Student: The target is stress response protein NhaX from Nitrososphaeria.

Target sequence: MNNTNHKRFTKILVPIDGSANSMKAIEYGIDIAQAYVCEVVALHVLYSQSGFAFHSETVTGTVTTSSLEDLNTEAKQEAEKWFGEVHKLGEKSNIKVKTEVVLTVISIVEAILSYAEKERIDLIVVGSKGRSGWKKLIQGSVASGILTYAHCPVLIVK

Starting minibinder: DTPAERRRKTKLRHDIVYWFNKFLQAFVRAAAKIRNSGGAAHRAAKDFLGQFMALVDRLLGNPNLSEEQYKQILREILELRRRLKARFGLN

Co-folded model of the target and the binder:
Amino acid sequence: MNNTNHKRFTKILVPIDGSANSMKAIEYGIDIAQAYVCEVVALHVLYSQSGFAFHSETVTGTVTTSSLEDLNTEAKQEAEKWFGEVHKLGEKSNIKVKTEVVLTVISIVEAILSYAEKERIDLIVVGSKGRSGWKKLIQGSVASGILTYAHCPVLIVK
Amino acid sequence: DTPAERRRKTKLRHDIVYWFNKFLQAFVRAAAKIRNSGGAAHRAAKDFLGQFMALVDRLLGNPNLSEEQYKQILREILELRRRLKARFGLN
């Protein structure tokens, strides 16, 4: 009942991009959540080619509301595969993992940091590298940016 | 800026980015809802998107925004999202 004295973590954020390294990071996040009896959020950030393509097409009408919807739908379909695996891992450990997709035009790092601040995340667990071959995969520079700018502890999983 | 001023600006920037992303989430739902609607609905959606992108440009285009300028952008994105949801009947 009195969690202000000793509870170190209450809500853990794990950015994922479907790579093996990001899925390993979620496994560590779940293990920590078991130990601390806390929440886990698995977050996939879809970065729209930032305002450039979005901005330049609003006047011409070439890139439409429907093309943004299509990109978001395609990304969600791919993410559902990983989210299915994430839910199974959580069930094995009796941890309910919240899965989310965030669309941003700013940057992957800023989307993660702003989400963490607003959602009161107190630990970020992130893979050291992403994998190529999928759209908008998390790269090593994302882990570096999170480590540099996060206001909470960060655990890097190699 | 002082360390306290930088921290306040950082929090405001994070709030703005959060609500920018929430606006995009709502916008995609609106776009899906009006896919088969007439031109007036689509013109309205394009107008909302243009106003949003203007806010993005204000955030990204000036590295030296004041605390008050950050607060104004935050107020505008919150209001723009509210108007979008009302216009297209989103929850």

All structures and binding outcomes here are predicted rather than measured.

Does p.Asp15Ser, in the binder's first helix, raise predicted binding?

Tutor: It does, and this design becomes the parent for the next comparison. Asp15 forms a salt bridge with target Lys118, which serine only grazes. Meanwhile, binder Tyr18 gains packing against target Tyr115 and Glu119, and binder Lys22 pairs with target Glu100. These gains may outweigh the lost bridge.

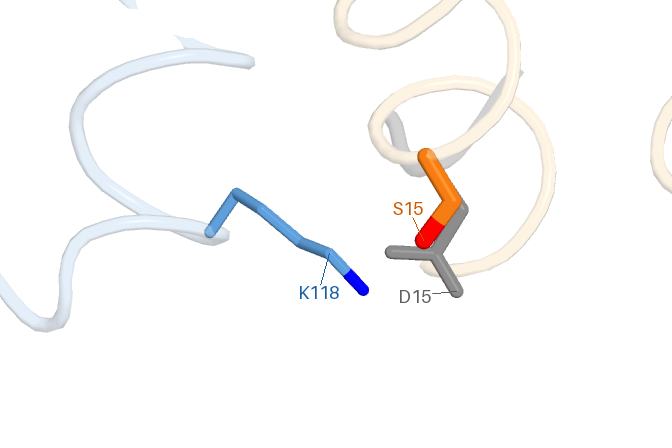
The p.Asp15Ser site beside target Lys118, with the old side chain gray, the new one orange and the target residue blue. In every panel, a dashed line is a polar contact in that particular model; the text counts only contacts that most of the models share.

Student: How would you classify p.Arg13Trp, in the same helix?

Tutor: As affinity-reducing in the predictions, so the parent stays. Arg13 makes a salt bridge with target Glu110. Tryptophan lies against that glutamate and hydrogen-bonds to it, but cannot complement its charge. Binder Arg7 also loses contact with target Glu117 and His151, and binder His14 loses its hydrogen bond to Glu117.

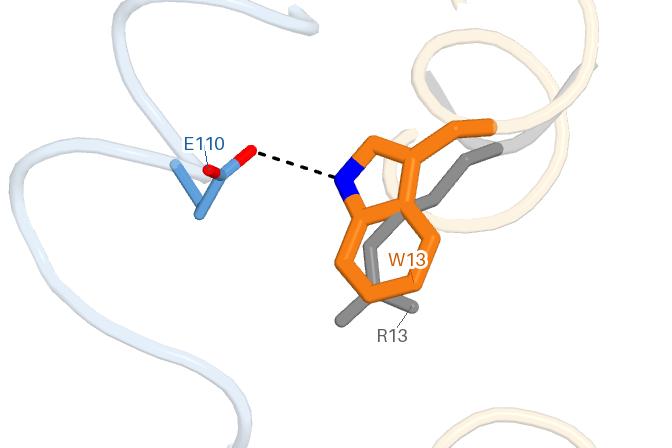
The p.Arg13Trp site with target Glu110.

Student: Can you tell me whether p.Arg13Gly improves modelled affinity?

Tutor: No, modelled affinity drops sharply, and no reliable binding arrangement emerges. Glycine removes the charge facing target Glu110 and may loosen the helix. Taken with tryptophan, this suggests the salt bridge matters.

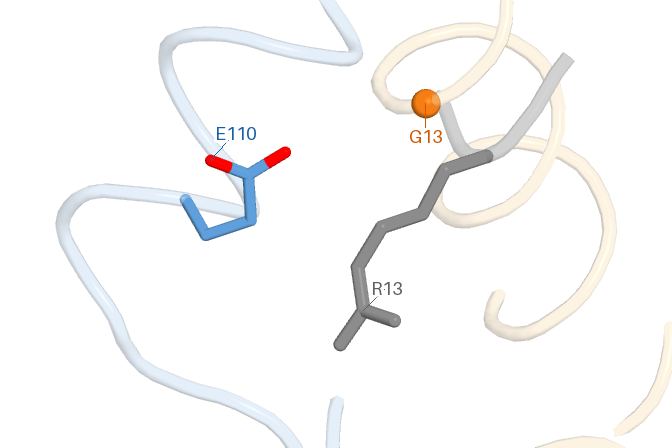
The p.Arg13Gly site with target Glu110.

Student: Say whether p.Ile16Val, also in the first helix, raises computed binding.

Tutor: It does, and the parent now carries both Ser15 and Val16. Neither isoleucine nor the smaller valine touches the target consistently. Some contacts even disappear, including binder Trp19 against target Lys118 and the packing of binder Tyr18 against target Glu119. The contacts don't explain this gain.

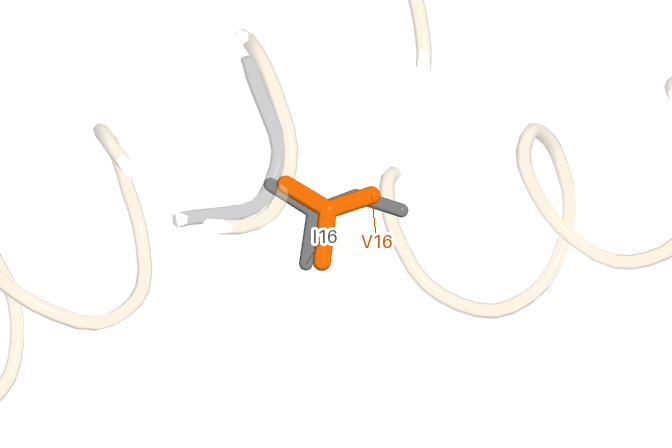
The p.Ile16Val site, with no target residue near enough to draw.

Student: Classify p.Asn21Leu, further along that helix.

Tutor: Strongly affinity-reducing, by prediction. Asn21 rests against target Val102 and Thr104 and hydrogen-bonds to the threonine, whereas the leucine design cannot be placed with confidence. Leucine is similar in size but has no amide, so the missing hydrogen bond is a plausible cause.

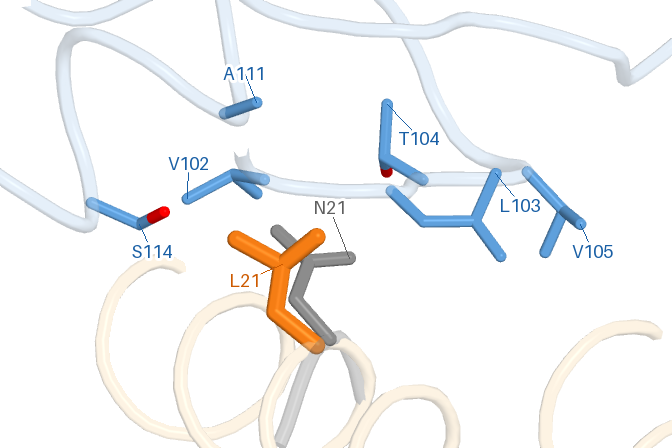
The p.Asn21Leu design laid onto the parent's pose, near target Val102, Leu103, Thr104 and Val105.

Student: Is p.Leu24Ala, a turn further on, expected to improve affinity?

Tutor: No, expected affinity falls steeply. Leu24 spans target Leu103, Thr104 and Val105, while alanine reaches only Leu103, probably leaving this largely nonpolar patch poorly covered. Target Glu117 also trades its salt bridge with binder Arg7 for a hydrogen bond with binder His14.

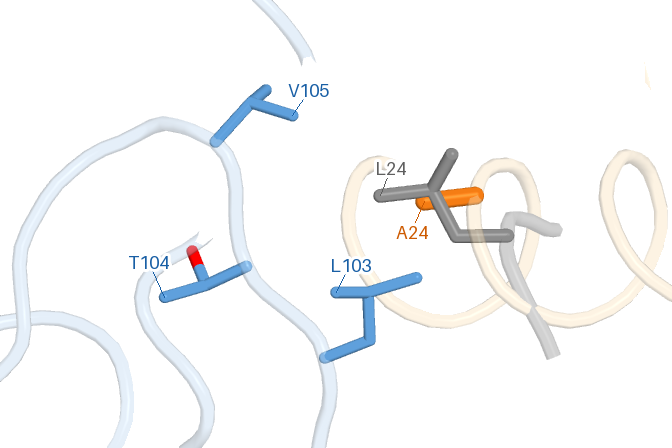
The p.Leu24Ala site with target Leu103, Thr104 and Val105.

Student: Does p.Arg35Lys, in the loop after the first helix, raise predicted binding?

Tutor: It doesn't; predicted binding is about flat, and the parent keeps arginine. Arg35 forms a salt bridge with target Glu69, while lysine, though also positive, finds no lasting partner. That bridge seems to contribute little.

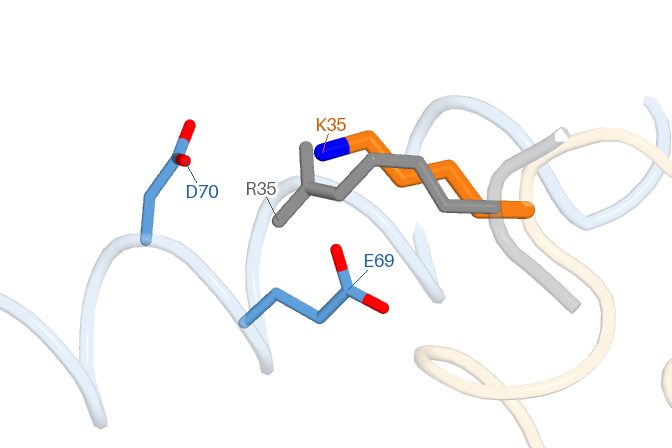
The p.Arg35Lys site with target Glu69 and Asp70.

Student: Back in the first helix, is p.Tyr18Ala predicted to be affinity-enhancing, affinity-reducing or neutral?

Tutor: Affinity-reducing, by a wide computed margin. Tyr18 lies against target Ser114 and Lys118 and hydrogen-bonds to target Glu119. With alanine, the binder's placement becomes uncertain, probably because both the ring's packing surface and its hydroxyl are gone.

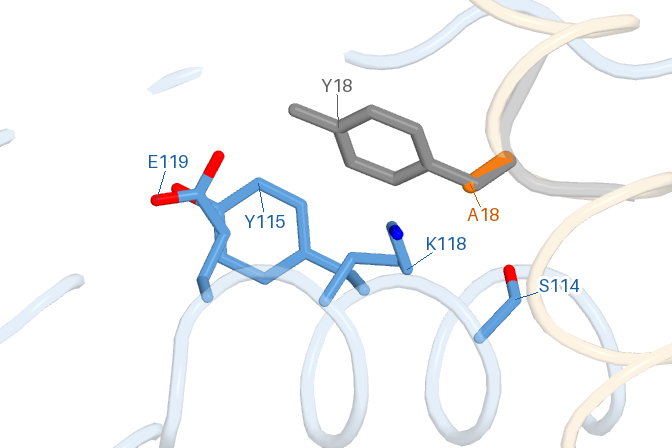
The p.Tyr18Ala design laid onto the parent's pose, with target Ser114, Tyr115, Lys118 and Glu119.

Student: Tell me whether p.Met53Phe, in the second helix, improves modelled affinity.

Tutor: No, modelled affinity is roughly steady, so methionine stays. In the parent, Met53 has no persistent target contact. Phenylalanine reaches target Phe54, His55 and Val105, and binder Arg35 gains a bridge to target Asp70. However, binder Val56 loses contact with Val105, so the changes may offset one another.

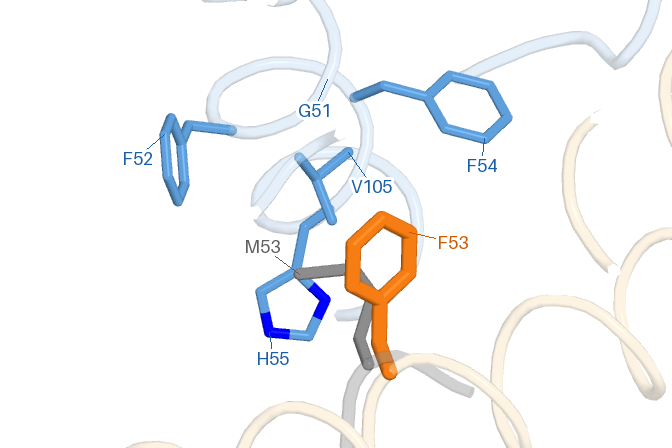
The p.Met53Phe site with target Phe52, Phe54, His55 and Val105.

Student: Say whether p.Leu60Arg, in that same helix, raises computed binding.

Tutor: It doesn't; computed binding hardly moves, and leucine is retained. Leu60 sits against target Ile106, whereas arginine only brushes target Val105. New contacts may compensate: binder His14 hydrogen-bonds to target Glu117, and binder Leu49 meets target Phe54.

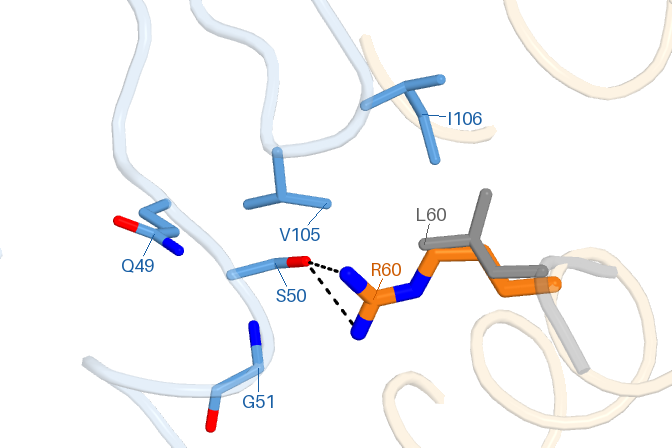
The p.Leu60Arg site with target Gln49, Ser50, Gly51, Val105 and Ile106.

Student: How does p.Ser15Trp classify, returning to the first helix?

Tutor: As affinity-reducing in the model. Tryptophan presses against target Lys118, which serine scarcely reaches, but binder Arg7 loses its salt bridge to target Glu117 and its hold on target His151. Since serine outranks both aspartate and tryptophan, a small, uncharged side chain seems to suit this position.

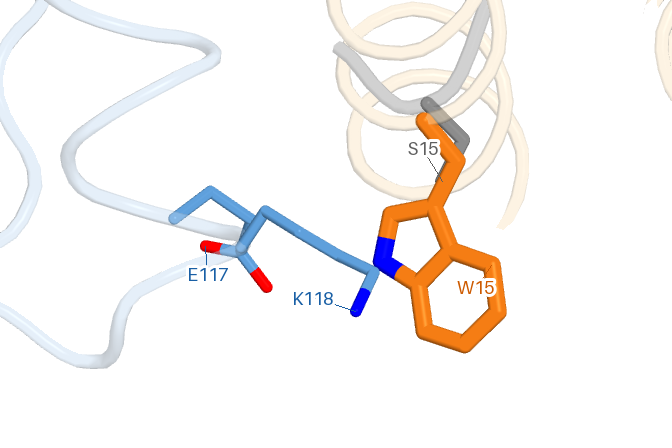
The p.Ser15Trp site with target Glu117 and Lys118.

Student: Does p.Ala32Tyr, late in the first helix, improve expected affinity?

Tutor: No, expected affinity is much the same, and the parent is unchanged. Both side chains lean on target Glu69. Binder Leu49 gains contact with target Phe54, while binder Arg35 loses its bridge to Glu69. The added ring brings no apparent net benefit.

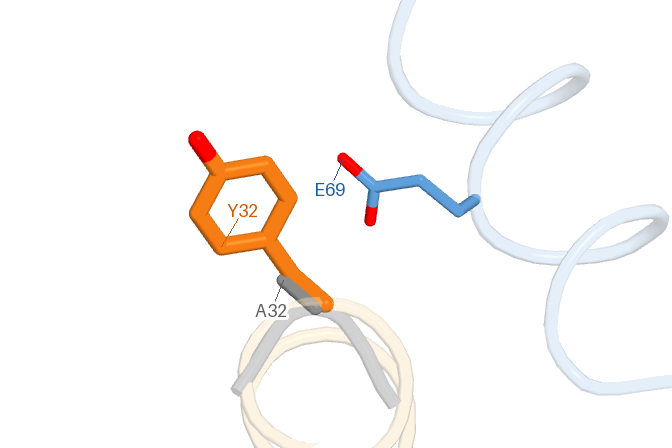
The p.Ala32Tyr site with target Glu69.

Student: Does p.Leu24Phe raise predicted binding?

Tutor: It doesn't; it lowers predicted binding greatly. Phenylalanine keeps leucine's contacts with target Leu103 and Val105 but loses Thr104. With alanine also faring badly, this site appears to need leucine's size and branched shape as well as its nonpolar character.

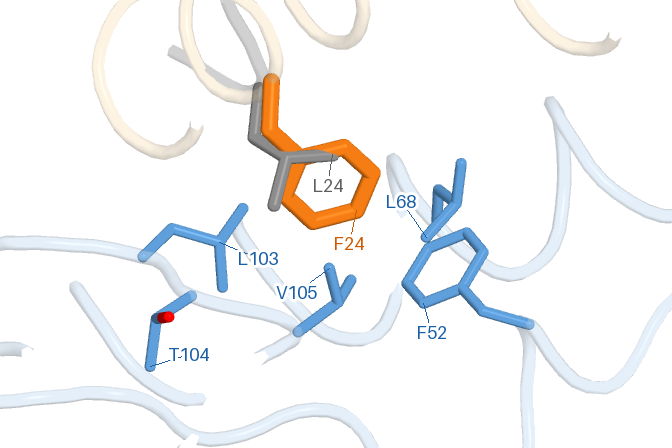
The p.Leu24Phe site with target Phe52, Leu68, Leu103, Thr104 and Val105.

Student: Which class does p.Asn21Tyr fall into?

Tutor: Strongly affinity-reducing, as computed, with no dependable picture of the complex. Tyrosine can form hydrogen bonds, but its hydroxyl sits at the end of a bulky ring. Like leucine, it probably cannot reproduce asparagine's compact, polar fit against target Val102 and Thr104.

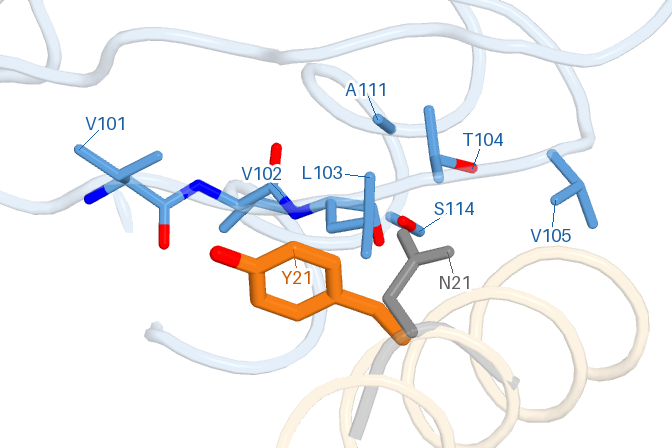
The p.Asn21Tyr design laid onto the parent's pose, near target Val102, Thr104, Ala111 and Ser114.

Student: Can you tell me whether p.Ala32Gly improves modelled affinity?

Tutor: No, modelled affinity holds about level, and alanine stays. Without the methyl group, the contact with target Glu69 becomes marginal. Glycine, alanine and tyrosine all fare similarly, which suggests little depends on this side chain.

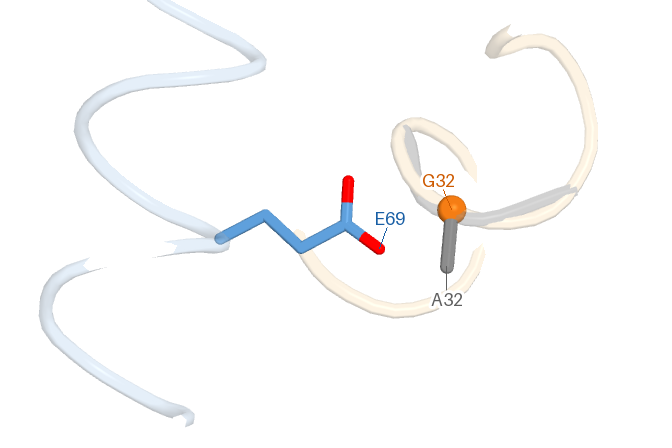
The p.Ala32Gly site with target Glu69.

Student: Say whether p.Leu59Trp, in the second helix, raises computed binding.

Tutor: It doesn't; computed binding falls far below the parent's. Leu59 only skims target Ile106. Tryptophan makes fuller contact with it, but binder Val56 comes away from target Val105. The large ring may disturb how the helices sit together, though the contacts alone don't explain the drop, since p.Met53Phe loses the same Val56 contact without a penalty.

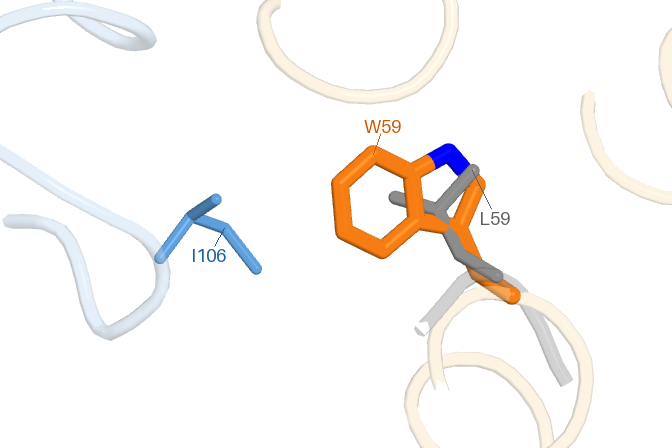
The p.Leu59Trp site with target Ile106.

Student: Which design ranks best overall?

Tutor: The one carrying p.Asp15Ser and p.Ile16Val. Its predicted binding is far better than the starting design's, and its interface is modelled with confidence.

Final sequence: DTPAERRRKTKLRHSVVYWFNKFLQAFVRAAAKIRNSGGAAHRAAKDFLGQFMALVDRLLGNPNLSEEQYKQILREILELRRRLKARFGLN

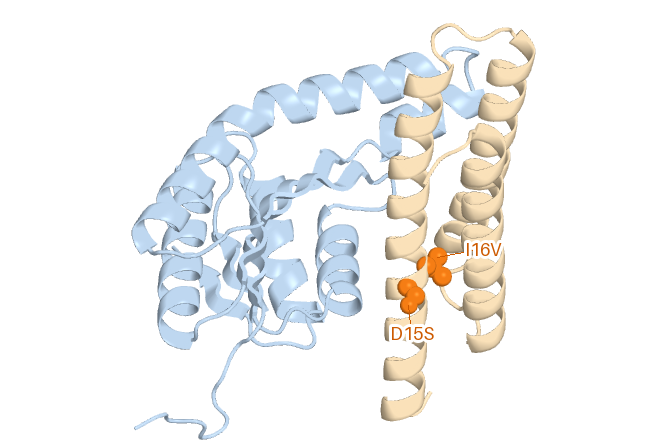
The whole final complex, with the target pale blue, the binder pale orange and the side chains that differ from the start as orange spheres.

Student: What does this target want from a binder?

Tutor: The predictions favor an interface carried by the binder's first helix. They call for positive Arg13 opposite target Glu110, and for Tyr18 with its ring against target Ser114 and Lys118 and a hydrogen bond to Glu119. They also favor compact, polar Asn21 bonded to target Thr104, and branched, nonpolar Leu24 across target Leu103 to Val105. Nearby, small, neutral serine is preferred at binder position 15, and valine over isoleucine at 16.

Binder positions 32, 35, 53 and 60 tolerate the mutations tried, without gaining from them. The predictions argue against stripping the side chains from binder positions 13, 18 and 24, replacing the amide at 21 with a nonpolar group, or putting bulky aromatic rings at 13, 15, 21, 24 or 59.